# Nanobody variants against a PIN family toxin

The target is a putative toxin-antitoxin system toxin component of the PIN family, from Gammaproteobacteria.

Target sequence: MNKVVIDTSVLISALIGKTGPAREVIRQCLLGQLKPLISTTLFLEYEAVSKRDKIKELCPLTEDEVSELLAAFFSVCEWVQIHYLWRPNLKDEGDNFLIELAVAGNAESIITNNLKDLRNAELQFDGLKVLAPEDYLRGV

Starting nanobody, numbered sequentially along the chain: QLQLVESGGGLVQAGGSMRLSCAASGSIIDGIMGWHRQAPGKQRELVAAILSDRTSYDDSVKGRFTISRDNTKNTVYLQMNSLKVEDTAVYYCARILNRDPLIAYWGQGTQVTVSS

Modelled complex:
Amino acid sequence: MNKVVIDTSVLISALIGKTGPAREVIRQCLLGQLKPLISTTLFLEYEAVSKRDKIKELCPLTEDEVSELLAAFFSVCEWVQIHYLWRPNLKDEGDNFLIELAVAGNAESIITNNLKDLRNAELQFDGLKVLAPEDYLRGV
Amino acid sequence: QLQLVESGGGLVQAGGSMRLSCAASGSIIDGIMGWHRQAPGKQRELVAAILSDRTSYDDSVKGRFTISRDNTKNTVYLQMNSLKVEDTAVYYCARILNRDPLIAYWGQGTQVTVSS
């Protein structure tokens, strides 16, 4: 089963119902056809984003419905401990934790709507792909 | 206002069998139906899922557990064979609508206890 890291941008797109590919990726995870990886950092980001006022206004779900959906999603995730043996000084690069999770959990892909910010990971780590949801679904 | 009610849990000896049922108050045809479990001190985890005639299982239960559904009764089943002490958990039924938006519903859970 393919292990993937799902960027918060994809989760947001599935929550607000704007894109079919993002929703289909999440559906495949919920069905157990994809194995999403999660760390404490990504978990906290998902929780924080789901509670932002702008997301609540755009999302057709109530807060309780979002909570129930996130519970279902976390229950299909593989939880990965991230061991930081060495950490550079903080750069304002909010997506480094996604790359760290993908490497630590041996993910095949990072699925994201923000390709530019993460593309360099393919150069640094052989076999790791960075794909938009639609490109991931097309290559399967 | 979809309701999911689990039944069939209880105490069973290791190596035994048990069948869980999840009755829904409405149609389950267009949804992902799933069984999840939560052991004490652990995260809730997917055990088995079904959408139409497609099924998937956690590796720890493959070959021992079977998920099925009866769309005319709006009921999903989990047949659990060759039970192990590690299968001890609260088992939850879940339904995720396969539509825009994704909406998940959970049952209240049923306790399964496997004694050695």

All structures and binding effects described here are computed, not measured.

## L51I

The binder's L51, in CDR2, rests against target L31. What is the predicted effect of L51I on binding?

Decline, and a large one. The candidate has no reliable pose. Isoleucine is about as hydrophobic as leucine but branches closer to the backbone, so shape probably matters here. The starting design remains the parent sequence.

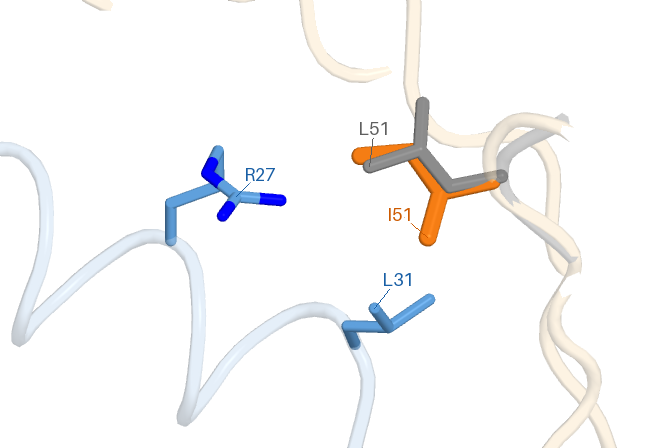
L51I overlaid on the parent's pose, with the old side chain in gray, the new one in orange and target R27 and L31 in blue. Only one of the repeated predictions is pictured each time, with dashes for its possible hydrogen bonds; the discussion ignores those that don't recur across predictions.

## I32Y+A49V

In CDR1, I32 touches target R27 and L31, while A49 in CDR2 meets the same leucine. Does I32Y+A49V make a better or a worse binder?

A far worse one, by prediction, with no dependable placement on the target. Both substitutions add bulk around target L31 and may crowd it, though either could be responsible. Neither is kept.

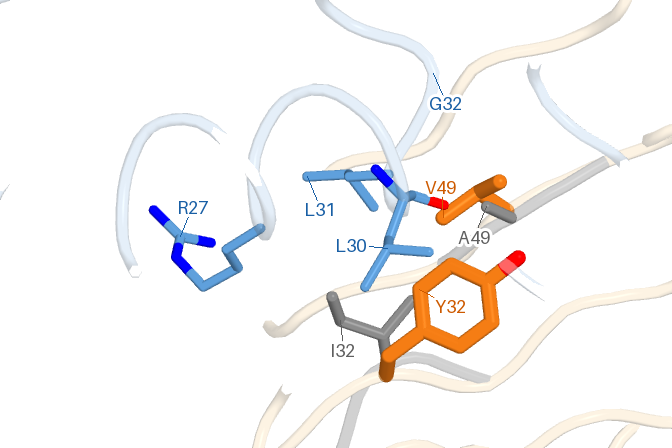
I32Y+A49V overlaid on the parent's pose, beside target R27, L30, L31 and G32.

## P101L+I103T

In CDR3, P101 lies against target P60 and L61, and I103 against target L61 and E65. Does P101L+I103T reduce predicted affinity?

Yes, sharply, so the parent sequence stands. The new contacts are uncertain. Losing proline may loosen the loop, and threonine offers less nonpolar surface than isoleucine, but the two effects cannot be separated.

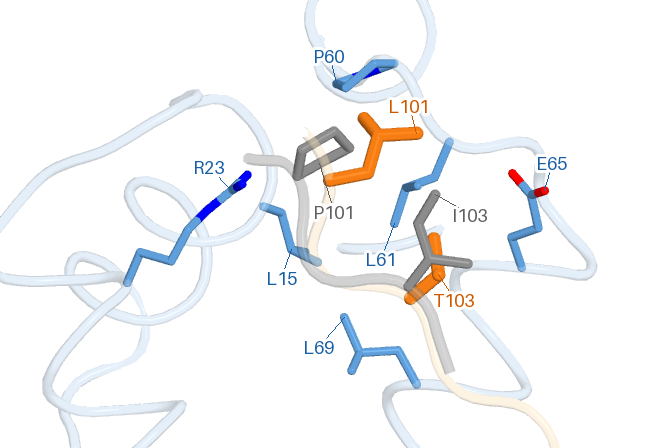
P101L+I103T with nearby target residues, including P60, L61 and E65.

## A104K

The small CDR3 residue A104 sits against E68 and L69 on a target helix. How would you sum up the binding consequence of A104K?

A steep predicted decline, and the substitution is dropped. Lysine could in principle pair with target E68, but no trustworthy pose emerges. There is probably too little room for a long side chain.

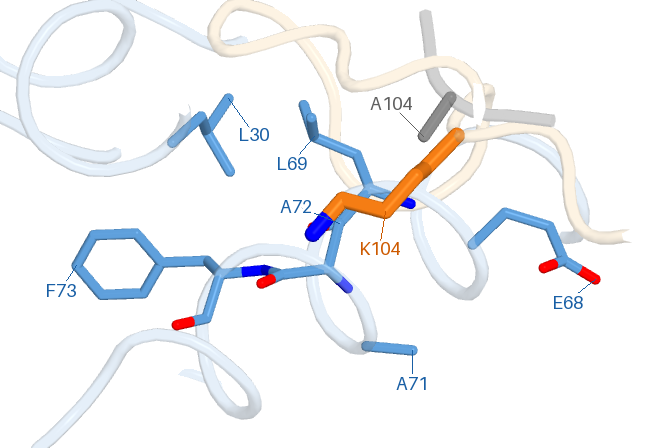
A104K overlaid on the parent's pose, near target E68, L69, A71 and A72.

## S56F

S56 in CDR2 hydrogen-bonds to the backbone of target L31. Is the nanobody a better or a worse binder with S56F?

Much worse in the prediction, which leaves its position unresolved. Phenylalanine has no hydroxyl to offer that backbone, and its ring may not fit so close to it. Serine stays.

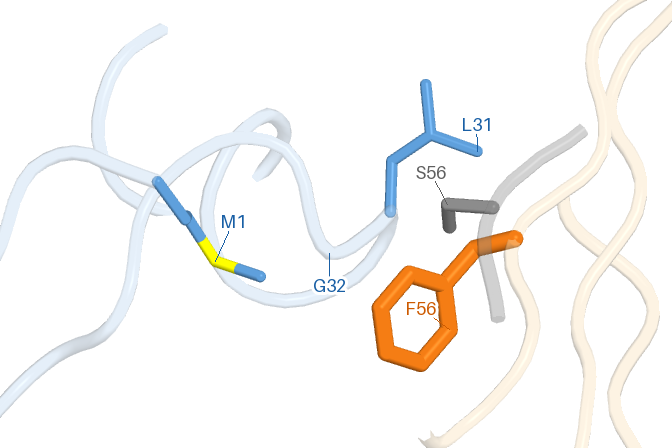
S56F beside target M1, L31 and G32.

## L102V

From CDR3, L102 reaches target R23, I26 and L69. Does L102V lower the expected affinity?

Yes, greatly, and the parent sequence is unchanged. The candidate cannot be placed with confidence. A plausible reason is that valine is too short to span the target surfaces that leucine reaches.

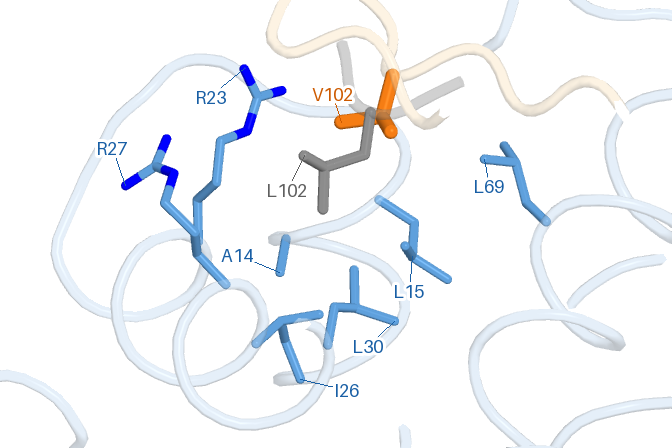
L102V among target residues including R23, I26 and L69.

## I32F

This candidate changes only CDR1's I32, which leans on target R27 and L31. What verdict describes the computed effect of I32F?

Decline, by a wide margin, so isoleucine is retained. No clear binding pose is found. An aromatic ring seems to fit poorly here, which suggests that tyrosine alone could have accounted for the I32Y+A49V result.

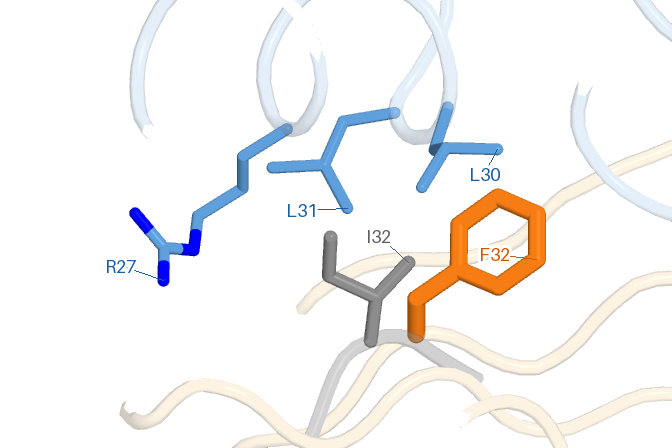
I32F beside target R27, L30 and L31.

## R54E+N98L

R54 in CDR2 only grazes target L31 and Q33, while N98 in CDR3 touches and hydrogen-bonds to target R27. Does R54E+N98L give a better or a worse binder?

A far better one, as modelled, and it becomes the parent sequence. E54 forms a salt bridge with target R27, contacts target L31 and hydrogen-bonds to target Q33. L98 gives up the hydrogen bond but still lies against the arginine.

Other contacts shift too: the binder's I32 gains target L30, for example, while its A104 loses target E68. Reversing a positive charge near an arginine plausibly helps, as might leucine's nonpolar surface, but the credit belongs to the pair.

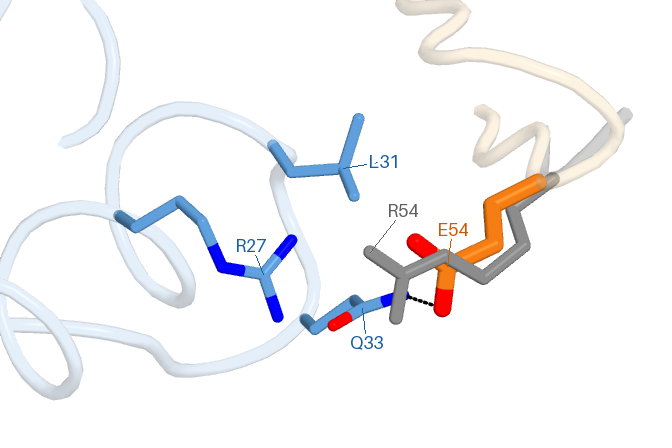
R54E with target R27, L31 and Q33.

## T55I

T55 in CDR2 makes no lasting contact with the target. Does T55I weaken predicted binding?

No, it strengthens it, and T55I joins the parent sequence. Isoleucine makes no lasting contact either, so the interface contacts do not explain the gain.

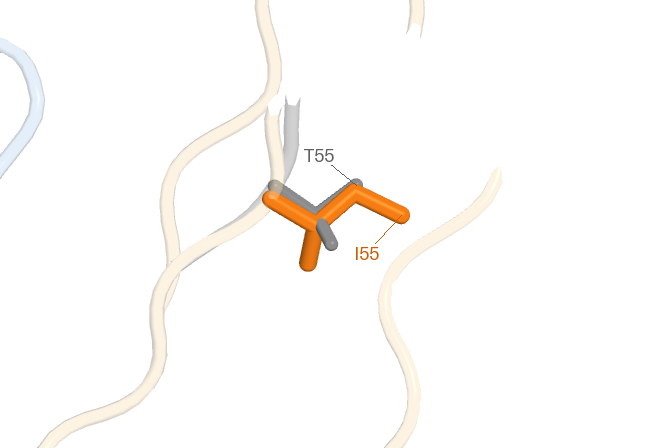
T55I, with no target residue close enough to draw.

## R99Y+A104F

In CDR3, R99 hydrogen-bonds through its backbone to target R23, and A104 now touches target L69. In short, what does R99Y+A104F do to binding?

It brings a large predicted decline and is set aside. Y99 preserves the backbone bond, while F104 meets target A72 instead of L69. In the framework, W106 loses its packing against target E68 and its bond to that residue's backbone, and R44 slips off target S75. Crowding at position 104 would fit both this result and A104K, though R99Y may contribute.

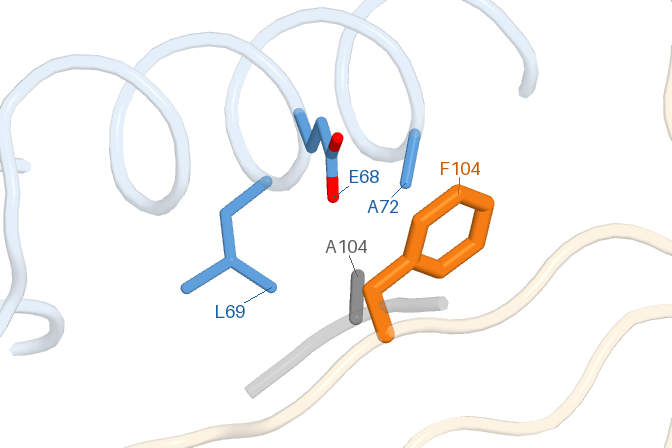
A104F beside target E68, L69 and A72.

## A49T+L102Y

A49 in CDR2 contacts target L31, and L102 in CDR3 contacts target R23 and L69. Is A49T+L102Y a better or a worse binder?

Neither: predicted binding stays comparable, and the parent sequence is kept. T49 still touches target L31 and adds a hydrogen bond to its backbone. Y102 lies against target R27, L30 and L69. Meanwhile, the binder's R44 and E54 lose their packing against target S75 and L31, respectively, so gains and losses may cancel.

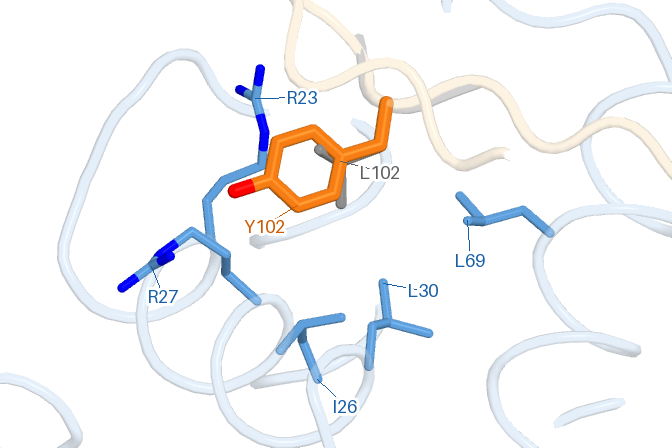
L102Y with target R23, I26, R27, L30 and L69.

## A49I+D100K

A49 in CDR2 sits on target L31, while D100 in CDR3 touches target K18 and forms a salt bridge with target R23. Does A49I+D100K reduce computed affinity?

Yes, severely, and neither substitution is carried forward. The pose is too uncertain to give contacts. Lysine may be repelled by those positive target residues, and isoleucine may be too large for position 49.

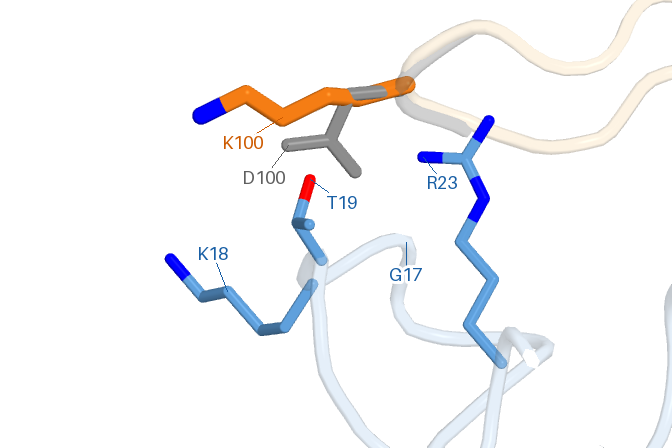
D100K near target G17, K18, T19 and R23.

## G31D+D100G

The binder's G31, in CDR1, has no consistent target contact, whereas its D100 engages target K18 and R23. What is the verdict on G31D+D100G?

Improvement, according to the prediction, and both substitutions enter the parent sequence. D31 finds no steady partner. The salt bridge goes, but the backbones of binder G100 and L98 now hydrogen-bond to target R23, replacing the bond from binder R99. Framework R44 and L46 also gain backbone bonds to target S75. Glycine may let CDR3 settle around the arginine, although its effect is not isolated from G31D.

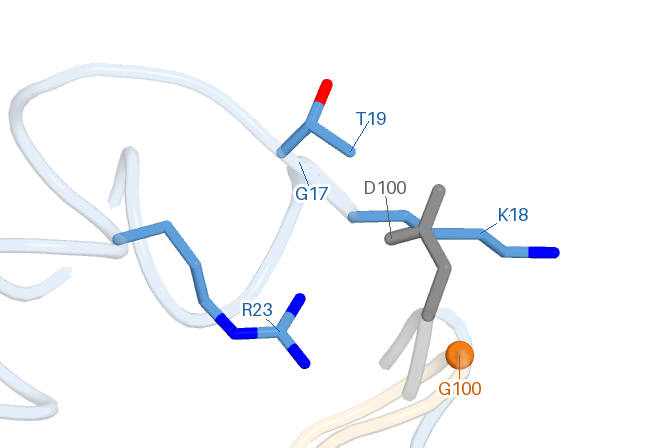
D100G near target G17, K18, T19 and R23.

## S56N+L98P

S56 in CDR2 bonds to the backbone of target L31 and touches target G32. L98 in CDR3 rests on target R27 and bonds through its backbone to target R23. Does S56N+L98P leave the binder better or worse?

Worse, as computed, so it is not adopted. N56 keeps serine's contacts, and P98 keeps the backbone bond but leaves target R27. Among other shifts, binder E54 loses its salt bridge and binder I32 loses target L30. Poorer packing along this helix may be the cost, but neither substitution is tested alone.

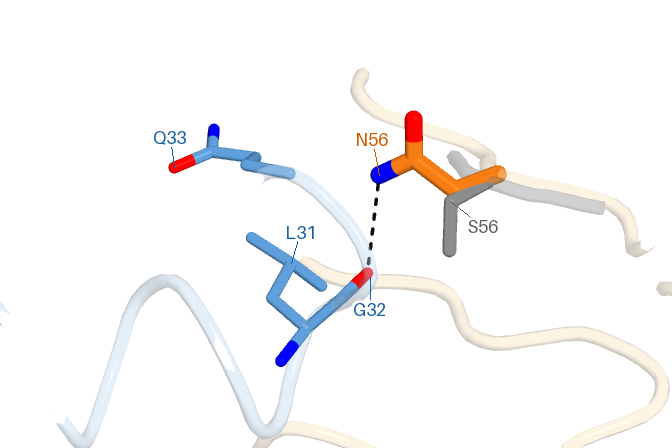
S56N beside target L31, G32 and Q33.

## E54T

E54 in CDR2 pairs with target R27, touches target L31 and hydrogen-bonds to target Q33. Does E54T reduce predicted affinity?

No, it leaves it about the same, and the parent sequence keeps glutamate. T54 nestles against target L31 and Q33, and binder L102 picks up target I26. The salt bridge thus looks dispensable. The gain from R54E+N98L may owe more to removing arginine, or to adding leucine.

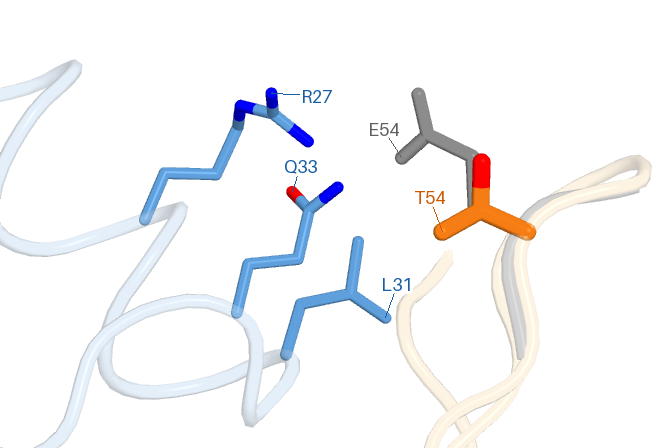
E54T with target R27, L31 and Q33.

## L98F+L102G

Within CDR3, the side chain of L98 lies on target R27, and that of L102 on target R23 and L69. Which word captures the modelled effect of L98F+L102G?

Decline, so both leucines stay. F98 keeps its backbone bond and spreads over target R23, I26, R27, L30 and L69, while G102 hardly reaches the target. The ring may partly fill the space vacated at position 102 without making up for the missing leucine.

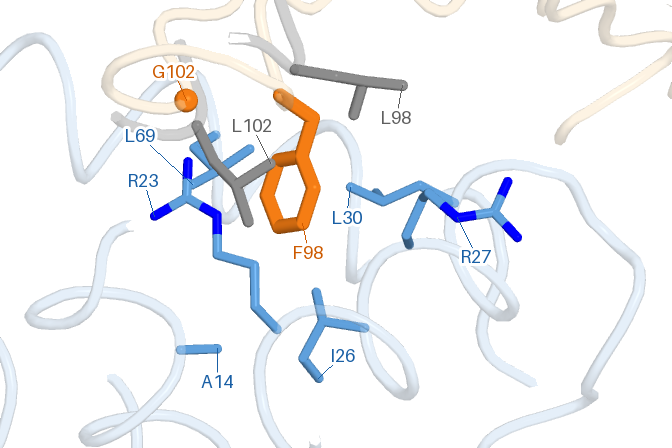
L98F+L102G among target residues including R23, I26, R27, L30 and L69.

## I50Y+I103E

I50 in CDR2 just brushes target L31, and I103 in CDR3 rests against target E65. Would you expect a better or a worse binder from I50Y+I103E?

The prediction is a worse one, and the parent sequence holds. Y50 remains marginal to the interface. E103 touches target L61 but brings a negative charge close to target E65. Repulsion is a likely cause, though tyrosine could also disturb the nanobody itself.

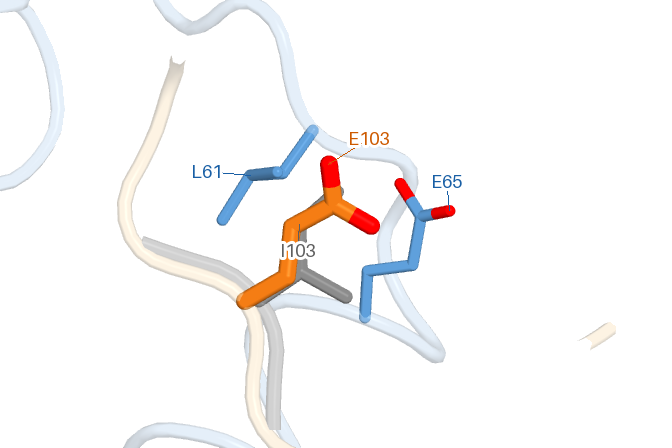
I103E beside target L61 and E65.

## I32P+G100S

I32 in CDR1 covers target L30 and L31, and the backbone of G100 in CDR3 bonds to target R23. Does I32P+G100S lower the expected affinity?

Yes, by a lot, and the candidate is discarded. P32 reaches only target L31. S100 bonds to the backbone of target G17, while binder R99 takes up a bond to target R23. Framework R44 and L46 each lose a backbone bond to target S75. Both substitutions restrict backbone freedom, so either may reshape its loop.

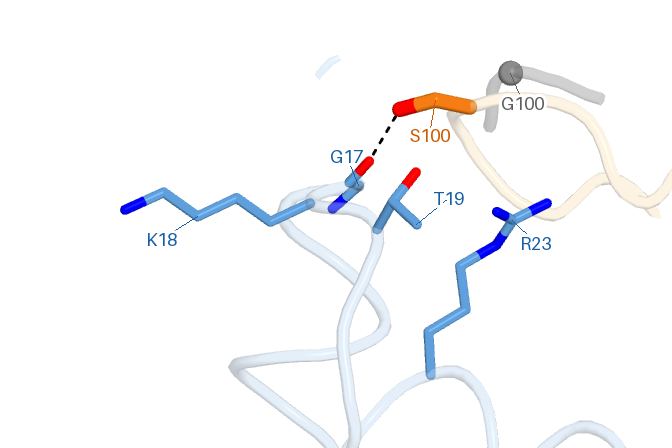
G100S near target G17, K18, T19 and R23.

## What this target wants from a binder

The best design overall is G31D+R54E+T55I+N98L+D100G. It is predicted to bind far better than the starting nanobody, with a confidently modelled interface.

Final sequence: QLQLVESGGGLVQAGGSMRLSCAASGSIIDDIMGWHRQAPGKQRELVAAILSDEISYDDSVKGRFTISRDNTKNTVYLQMNSLKVEDTAVYYCARILLRGPLIAYWGQGTQVTVSS

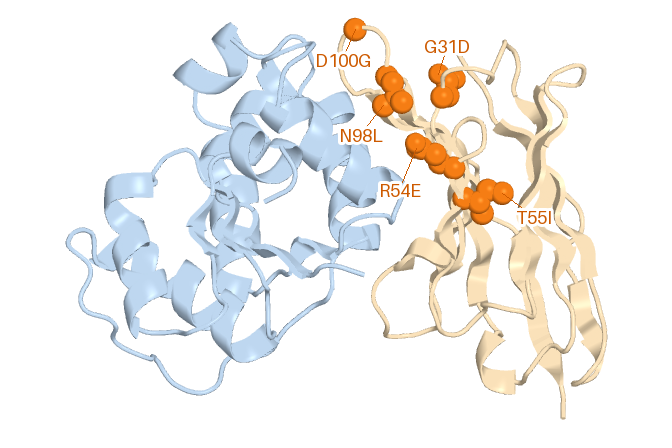
The whole final complex, with the target in pale blue, the binder in pale orange and side chains that differ from the start as orange spheres.

Around target R27, L30 and L31, the predictions favor aliphatic side chains of particular shapes: the binder's I32, L51 and L98, supported by I96. Nearby, they favor a small residue at binder position 49 and a compact hydrogen-bond donor, serine, at 56. Position 54 accepts glutamate or threonine, and isoleucine beats threonine at 55 for reasons the contacts do not reveal.

In CDR3, the favored arrangement holds target R23 through backbone hydrogen bonds, with glycine at 100, tested only alongside G31D. Binder position 102 appears to need leucine's reach, although tyrosine is tolerated together with A49T. The binder's P101 and I103 cover target P60, L61 and E65, and its small A104 fits against target E68 and L69.

The framework carries the rest. Its H36 and the backbone of residues 44 to 46 bond to target S75, while its W106 lies on target E68, A71 and A72. These positions are never varied, so their preferences are untested.

The predictions argue against an aromatic ring at binder position 32 or 56, isoleucine at 51, a shortened side chain at 102 and bulk at 104. Paired substitutions suggest, less firmly, avoiding proline at 32 or 98, positive charge facing target K18 and R23, and negative charge beside target E65.